# A nanobody against a Calditrichota DUF1883 protein

A glycine, lying just after two phenylalanines in a surface loop, offered its bare backbone at the heart of the site. The target was a DUF1883 domain-containing protein from a Calditrichota bacterium, and the binder was a nanobody (VHH).

Target sequence: MKYLHYHFNLKSNNVVQVDLKSPAYIRLLNEEHYRAYREGKQYRFFGGLAESSPANIKPPHKGEWHLCIDLSGRDGELGATVHIIQEVASTRKQSKSKKRK

Starting nanobody: QVQLQESGGGLVQAGGSLRLSCAASGNVSRINYMGWYRQAPGKEREFVAGIGAGEPEYADSVKGRFTISRDNAKNTVYLQMNSLKPEDTAVYYCAAYLSNGTQPYWGQGTQVTVSS

This is the structural model for those sequences.
């Protein structure tokens, strides 16, 4: 299965903002569940099918997170732009270039 | 769609213990992760503990003192808080993450006050 993969160290107030070329599944996974995802095993992720852009995902806690974007057999074009933004009283956005795997 | 009811907060002396409960109702079959968060006056809400598939997760500040557990038959998660310190004083919130959801559902919060 073709997918885009990003690896972030996220802070508690970070939000992952994704702009998609086509509707796609957006999956935020910890290390354990990312390994399960890659191995075709049962996995847990945060997120879901994003039918419009931008799509926002907030991790349940800070730390190392894997963002995987896939079509899960749906038609469309796999492509994304990902930004890490801060959600505070005075919000500041932080931009980060996407990485392909 | 999901309602969360916290209970068990209160006033306790430093070194004491409390047990928080969060009962989920509504569309509970879609819940894939539940967590406890806390917010002290003037601070941002912070993660405390979470449970879903895999190992429970804890903030460093509470490891070894707090234990999260789940009773799936009751759709309830618990937070056992031992060796409480004044810096644990906060409003504690329960959150539930649904499958295919990008935002959690939140409870109303329960006050925990630890006196020295």
């Amino acid at each position: 299965m073709k997918y885009l993969h990003y690896h972030f160290n996220l802070k508690s107030n970070n939000v992952v903002q994704v702009d998609l070329k086509s509707p796609a599944y957006i999956r935020l996974l910890n290390e354990e569940h990312y390994r399960a995802y890659r191995e075709g095993k049962q996995y847990r992720f945060f997120g879901g099918l994003a039918e419009s852009s931008p799509a926002n995902i907030k991790p349940p806690h800070k730390g190392e997170w894997h963002l995987c974007i896939d079509l899960s057999g749906r038609d469309g074009e796999l492509g994304a732009t990902v930004h890490i933004i801060q959600e505070v009283a005075s919000t500041r956005k932080q931009s980060k270039s996407k990485k392909r795997k | 769609q999901v309602q969360l009811q916290e209970s068990g907060g209160g006033l306790v002396q430093a070194g004491g213990s409390l047990r928080l409960s969060c009962a989920a109702s509504g569309n509970v079959s879609r819940i894939n992760y539940m967590g406890w968060y806390r917010q002290a006056p003037g601070k941002e809400r912070e993660f405390v503990a979470g449970i879903g598939a895999g190992e429970p997760e804890y903030a460093d500040s509470v490891k070894g003192r707090f234990t999260i557990s789940r009773d799936n038959a009751k759709n309830t998660v618990y937070l056992q808080m031992n060796s409480l310190k004044p810096e644990d004083t906060a409003v504690y919130y329960c959150a539930a993450y649904l499958s295919n959801g990008t935002q959690p559902y939140w409870g109303q919060g329960t006050q925990v006050t630890v006196s020295s």

All structures and binding outcomes were computed predictions, not measurements. Numbering ran sequentially along each chain and followed no antibody scheme. Each mutant was made from the baseline, the best design up to that point, and compared with it.

In the starting model, binder CDR3 hydrogen-bonded to the backbone of target G47, while binder Y33 and Y97 lay against target F46. Framework residues Y37 and F47 of the binder met target P60 and H61, respectively.

## CDR3 and CDR2 along the target loops

The first mutant combined E57S and N100L. Binder E57, in CDR2, had hydrogen-bonded to target N30 and H61, and N100, in CDR3, had paired backbone to backbone with target G47. Predicted binding deteriorated sharply, and the baseline was kept. No reliable pose emerged. Serine may have been too short to replace the glutamate, and leucine may have suited the loop poorly.

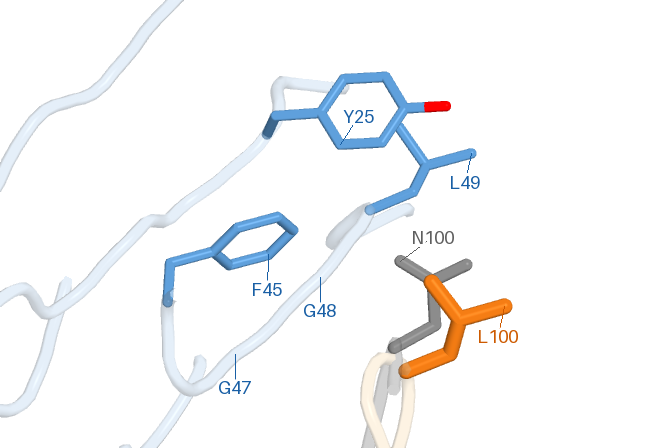
Binder N100L, overlaid on the earlier pose, near target G47, G48 and L49, with the old side chain gray, the new one orange and target residues blue. Throughout, dashed lines are the polar contacts of just the one model drawn; some don't hold up in repeat predictions, and the text doesn't count them.

N100V and T102S altered CDR3 at the partner of target G47 and at a threonine with no stable contact. Binding was predicted to come out far weaker than for the baseline. The model could not place this mutant with confidence. Valine, branched close to the main chain, might have disfavored the loop shape needed for backbone pairing.

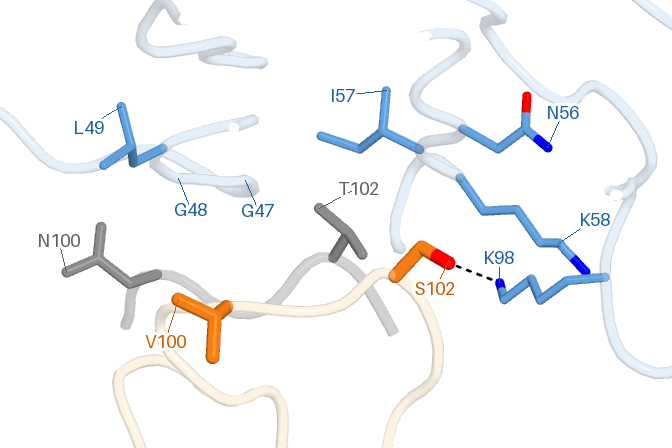
Binder N100V and T102S with target G47 to L49 and N56 to K58.

A53Y was paired with Y97I. The backbone of binder A53, in CDR2, had hydrogen-bonded to target H33 and R44, and Y97, in CDR3, had rested against target F46 and P60. The mutant was predicted to bind much less readily and was set aside. It had no dependable pose. Crowding at position 53 or loss of the flat ring at 97 could each have been responsible.

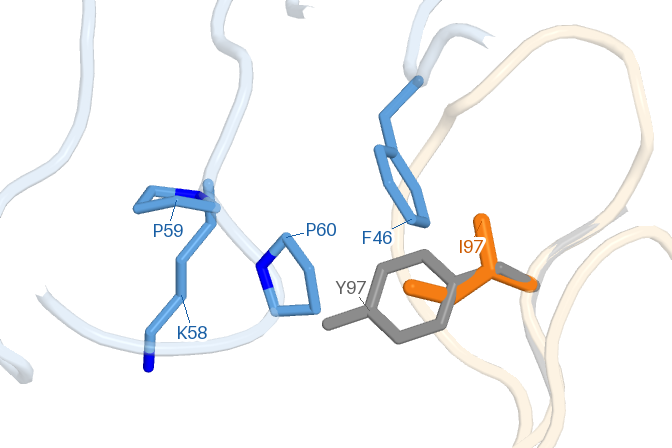
Binder Y97I, overlaid on the earlier pose, beside target F46, K58, P59 and P60.

N100Y and T102S again changed the binder residue bonded to target G47 and the uncontacted threonine nearby. Predicted affinity stood below that of the baseline, which remained the starting design. The drop was smaller than with valine in the same pairing, but the pose was again uncertain, so contacts could not explain the difference.

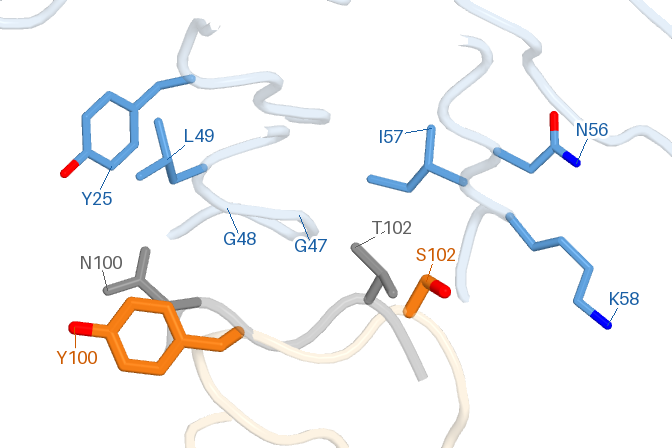
Binder N100Y and T102S with target Y25, G47 to L49 and N56 to K58.

A53G and T102F changed the alanine whose backbone met target H33 and R44, and the threonine that lacked a stable partner. Predicted binding improved greatly, and this mutant became the baseline. Binder F102 nestled among target I26, G47, G48, A50 and I57, and its backbone bonded to that of target K58. Binder Y97 gained hydrogen bonds to the backbone of target K58 and P59, while G53 only grazed target R44 and E57 lost its bond to target N30. Filling a hydrophobic patch with the ring was the likeliest explanation, though neither mutation was tested alone.

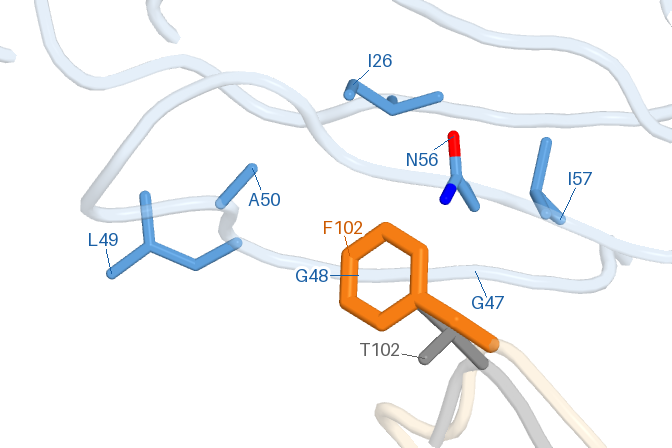
Binder T102F among target I26, G47 to A50, N56 and I57.

## The surfaces around target R44 and G47

G54M was combined with N100K. Binder G54 had brushed target R44, while N100 now bonded to the backbone of target G47 and L49 and lay against G48. Binding came out far weaker in the prediction, and neither mutation was kept. Binder M54 reached target E32 and H33, and binder G52 and E57 gained hydrogen bonds to target R44 and N30, respectively. However, K100 scarcely met target G47, suggesting that the CDR2 gains could not offset lost backbone pairing in CDR3.

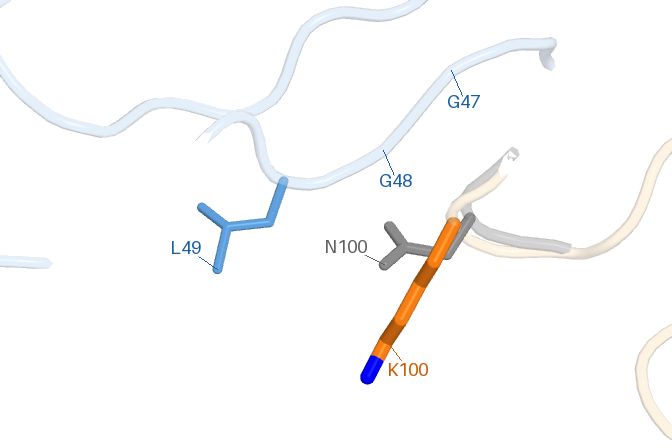
Binder N100K beside target G47, G48 and L49.

Y33Q and G53M replaced a CDR1 tyrosine lying against target F46 and P60 and a glycine at the edge of target R44. The nanobody was predicted to bind far less readily than the baseline. No convincing pose was found. Glutamine probably offered too little nonpolar surface for those rings, and methionine may have crowded CDR2.

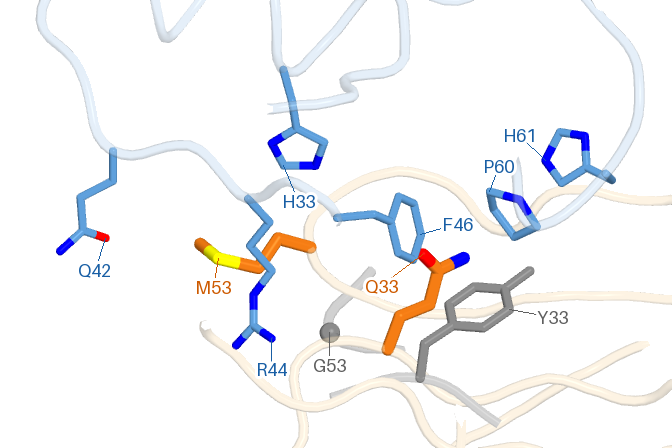
Binder G53M and Y33Q with target H33, R44, F46, P60 and H61.

N100G and Q103R changed the asparagine running along target G47 to L49 and a glutamine hydrogen-bonded to the backbone of target N56. Predicted affinity rose above that of the baseline, and both mutations were carried forward. Binder G100 retained only the backbone bond to target G47, R103 lightly touched target N56 and K58, and F102 gained contact with target A55. Glycine may have let the loop seat its phenylalanine better, although a contribution from the arginine could not be excluded.

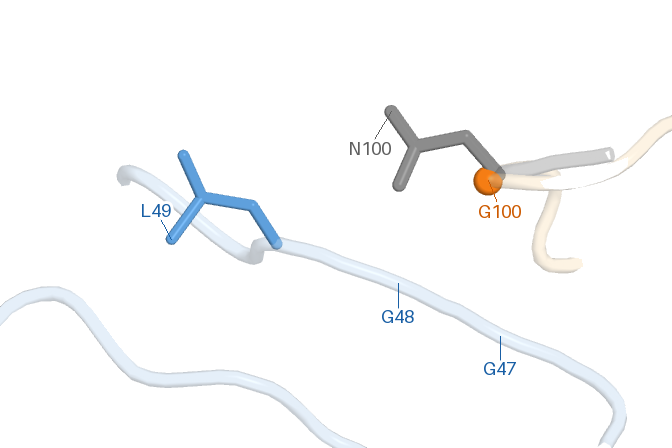
Binder N100G beside target G47, G48 and L49.

## The stretch from target K58 to H61 and its neighbors

N32V accompanied Y97I. Binder N32, in CDR1, had skimmed target F45, and Y97 had lain against target F46 and P60 while bonding to the backbone of K58 and P59. Predicted binding deteriorated greatly, leaving the baseline in place. The complex could not be modelled reliably. Isoleucine lacked both the ring and the hydroxyl of tyrosine, a plausible cause shared with the earlier Y97I mutant.

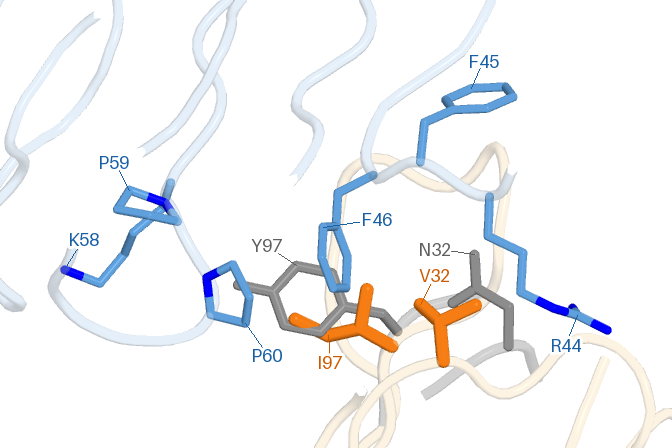
Binder Y97I and N32V with target R44 to F46 and K58 to P60.

E57L and G101S altered the glutamate that touched and hydrogen-bonded to target H61, and a glycine paired with the backbone of target G47. Computed binding came out much weaker than for the baseline, and no trustworthy pose remained. The leucine side chain could not hydrogen-bond to histidine, and serine may have disturbed a backbone shape available to glycine.

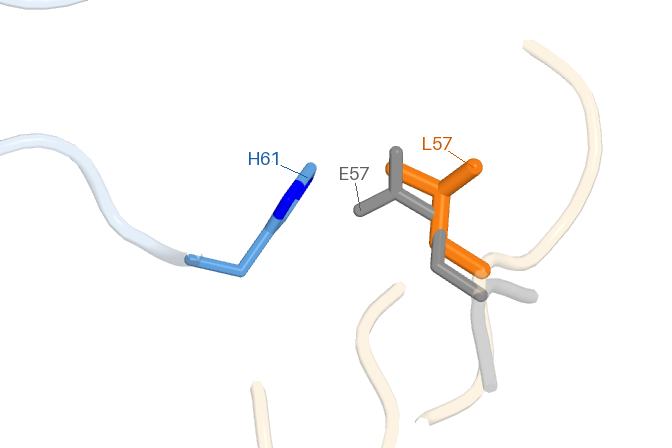
Binder E57L beside target H61.

G100D was combined with F102L. Binder G100 had bonded to target G47, and F102 had covered target I26, G48 to A50 and A55 to I57 while pairing with the K58 backbone. The mutant was predicted to bind less readily and was dropped. The pose shifted: D100 bonded to the backbone of target L49, and L102 reached only target I26, G47 and G48. Binder Y97 also lost its hydrogen bonds to target K58 and P59. Either change might have displaced CDR3.

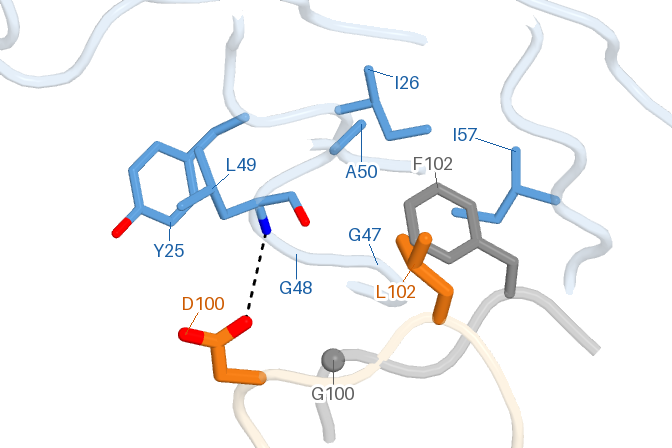
Binder F102L and G100D with target Y25, I26, G47 to A50 and I57.

Y33L and Y97L replaced both binder tyrosines that met target F46 and P60, including the one bonded to the K58 and P59 backbone. Predicted affinity fell far below that of the baseline. With no credible pose to inspect, the result suggested only that hydrophobicity alone did not replace this pair of aromatic side chains.

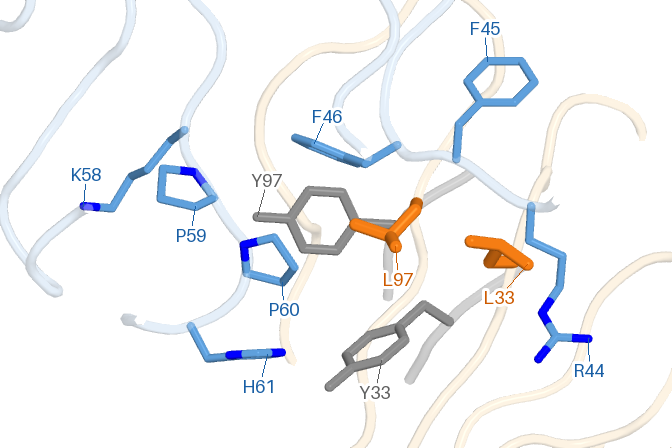
Binder Y97L and Y33L with target R44 to F46 and K58 to H61.

## The aromatic contacts and the G47 backbone

Y33N and G101D changed the CDR1 ring against target F46 and P60 and a CDR3 glycine bonded to target G47. Binding deteriorated sharply in the prediction, and the baseline was retained. The binder's placement was unresolved. Asparagine would have covered little of the target's rings, and aspartate may have put an unpaired charge beside its backbone.

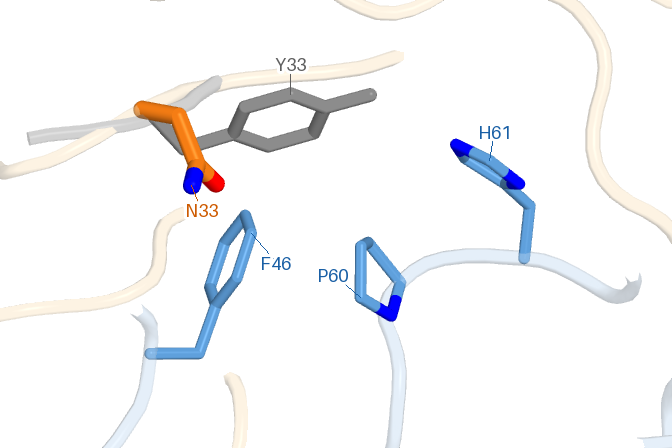
Binder Y33N, overlaid on the earlier pose, near target F46, P60 and H61.

G101Y and F102W enlarged the glycine paired with target G47 and the phenylalanine in the patch around target I26 and I57. Modelled binding came out far weaker than for the baseline. Binder W102 still covered the patch but lacked the backbone bond to target K58, and Y101 made only glancing contact with target G47. The added bulk seemed to have preserved hydrophobic contact at the expense of backbone pairing.

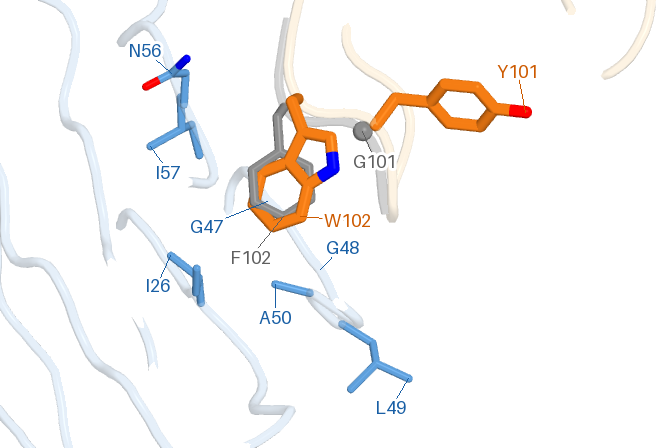
Binder F102W and G101Y with target I26, G47 to A50, N56 and I57.

## CDR2 between target R44 and H61

E57M and G100S replaced the binder's hydrogen-bonding partners of target H61 and G47, respectively. The mutant was predicted to bind much less readily and was not retained. It gave no well-defined pose. Methionine offered length without a carboxylate, and even a small serine may have restricted the CDR3 loop.

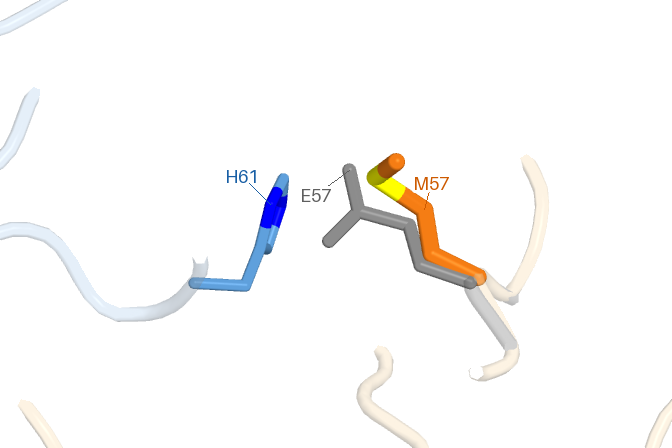
Binder E57M beside target H61.

E57Q and S99Y changed the glutamate against target H61 and a CDR3 serine that grazed target G47. Predicted affinity stood below that of the baseline, which was kept. Binder Q57 preserved a hydrogen bond to target H61 but no longer lay closely against it, and Y99 found no lasting partner. The surviving bond may explain why the loss was milder than in the earlier mutants at position 57, though their accompanying mutations differed.

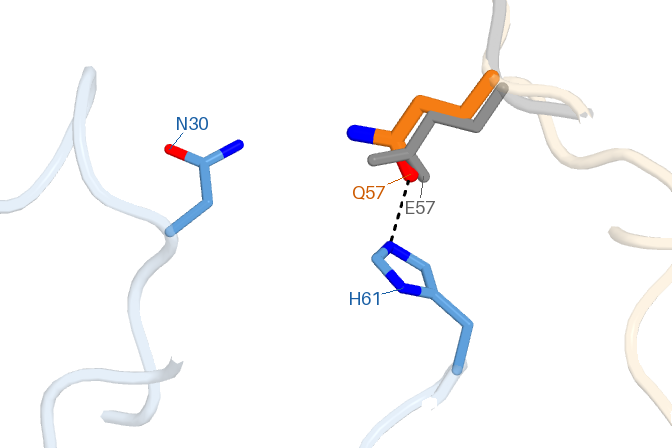
Binder E57Q with target N30 and H61.

M34V in CDR1 and G52W in CDR2 altered two binder residues without stable target contacts. Predicted binding improved, and the mutant became the baseline. Binder W52 settled against target N30, H33, R44, F45 and F46, whereas V34 remained out of contact. The broad indole probably filled unused space, although an indirect effect of valine was possible. The gain came even though binder F102 lost contact with target A55 and binder E55 approached the like-charged target E32.

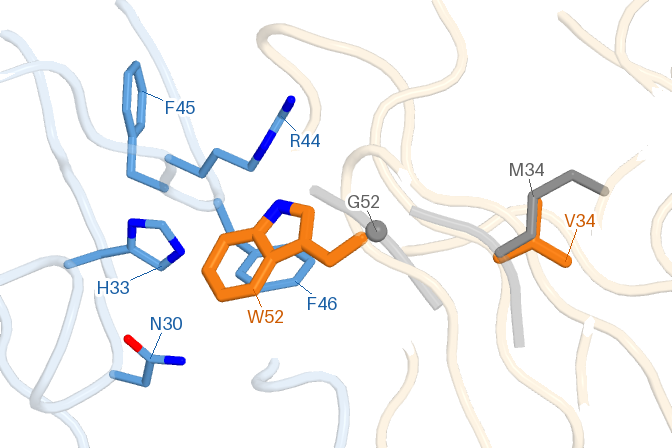
Binder G52W and M34V with target N30, H33 and R44 to F46.

G53D and E57H changed the glycine bordering target R44 and the glutamate bonded to target H61. Predicted binding came out far weaker, and the baseline was unchanged. Binder D53 formed a salt bridge with target R44, but H57 held no stable contact. Binder W52 also lost target N30, and binder N32 lost a hydrogen bond it had been making to the target F45 backbone. The new ion pair apparently did not compensate for these losses.

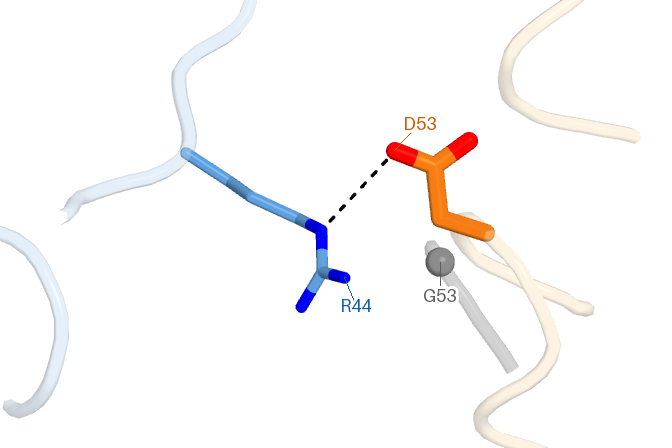
Binder G53D beside target R44.

## Target F45 and the I26 patch

N32I and F102L replaced the asparagine bonded to the backbone of target F45 and the phenylalanine spanning the patch from target I26 to I57. The nanobody was predicted to bind less readily, and both mutations were discarded. Binder I32 only brushed target F45 and F46. Binder L102 kept the backbone bond to target K58 and touched G47 and A55 to I57, but lost I26, G48 and A50. As in the earlier F102L mutant, leucine seemed too small to span the patch, though the lost CDR1 bond may also have mattered.

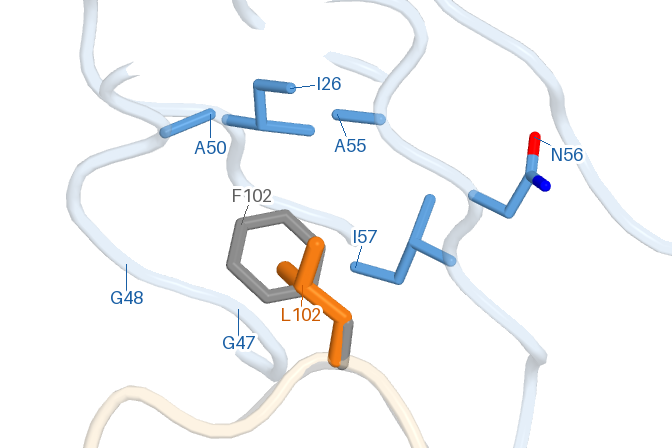
Binder F102L with target I26, G47, G48, A50 and A55 to I57.

## The resulting interface

The best design carried M34V, G52W, A53G, N100G, T102F and Q103R. Its interface was modelled with confidence, and its predicted binding was far better than that of the starting nanobody.

Final nanobody: QVQLQESGGGLVQAGGSLRLSCAASGNVSRINYVGWYRQAPGKEREFVAGIWGGEPEYADSVKGRFTISRDNAKNTVYLQMNSLKPEDTAVYYCAAYLSGGFRPYWGQGTQVTVSS

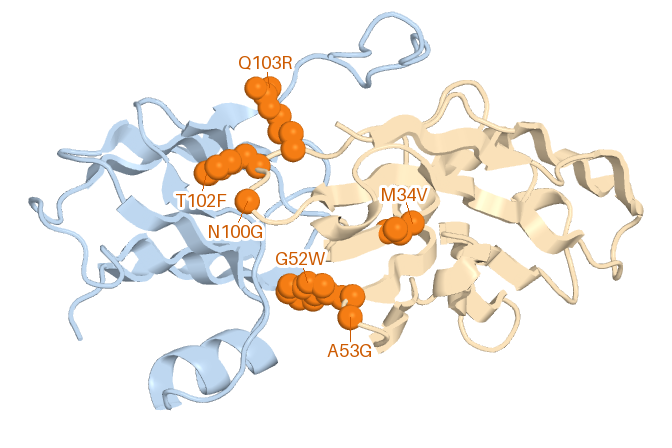
The whole final complex, with the target pale blue, the binder pale orange and side chains differing from the start shown as orange spheres.

Because mutations were always tested in pairs, the preferences at individual positions remained inferences. The predictions favored a CDR3 that laid its backbone against target G47 and K58, with glycines at binder positions 100 and 101 and phenylalanine at 102 spanning the patch around target I26, A50 and I57. Around target F46 and P60 they favored aromatic side chains: binder Y33, Y97 with its additional bonds to the target backbone, and W52 on the side toward target H33 and R44. The best design also kept binder N32 bonded to the target F45 backbone, glutamate at 57 against target H61, and the untested framework contacts of Y37 and F47.

The predictions disfavored mutants that replaced the binder's tyrosines at 33 or 97, gave up E57, or put leucine or tryptophan at 102. They also disfavored those that added side chains to the glycines at 53, 100 or 101, even when a new salt bridge or hydrogen bond appeared. Overall, they favored aromatic rings in unfilled hollows, provided the backbone pairing beside them stayed intact.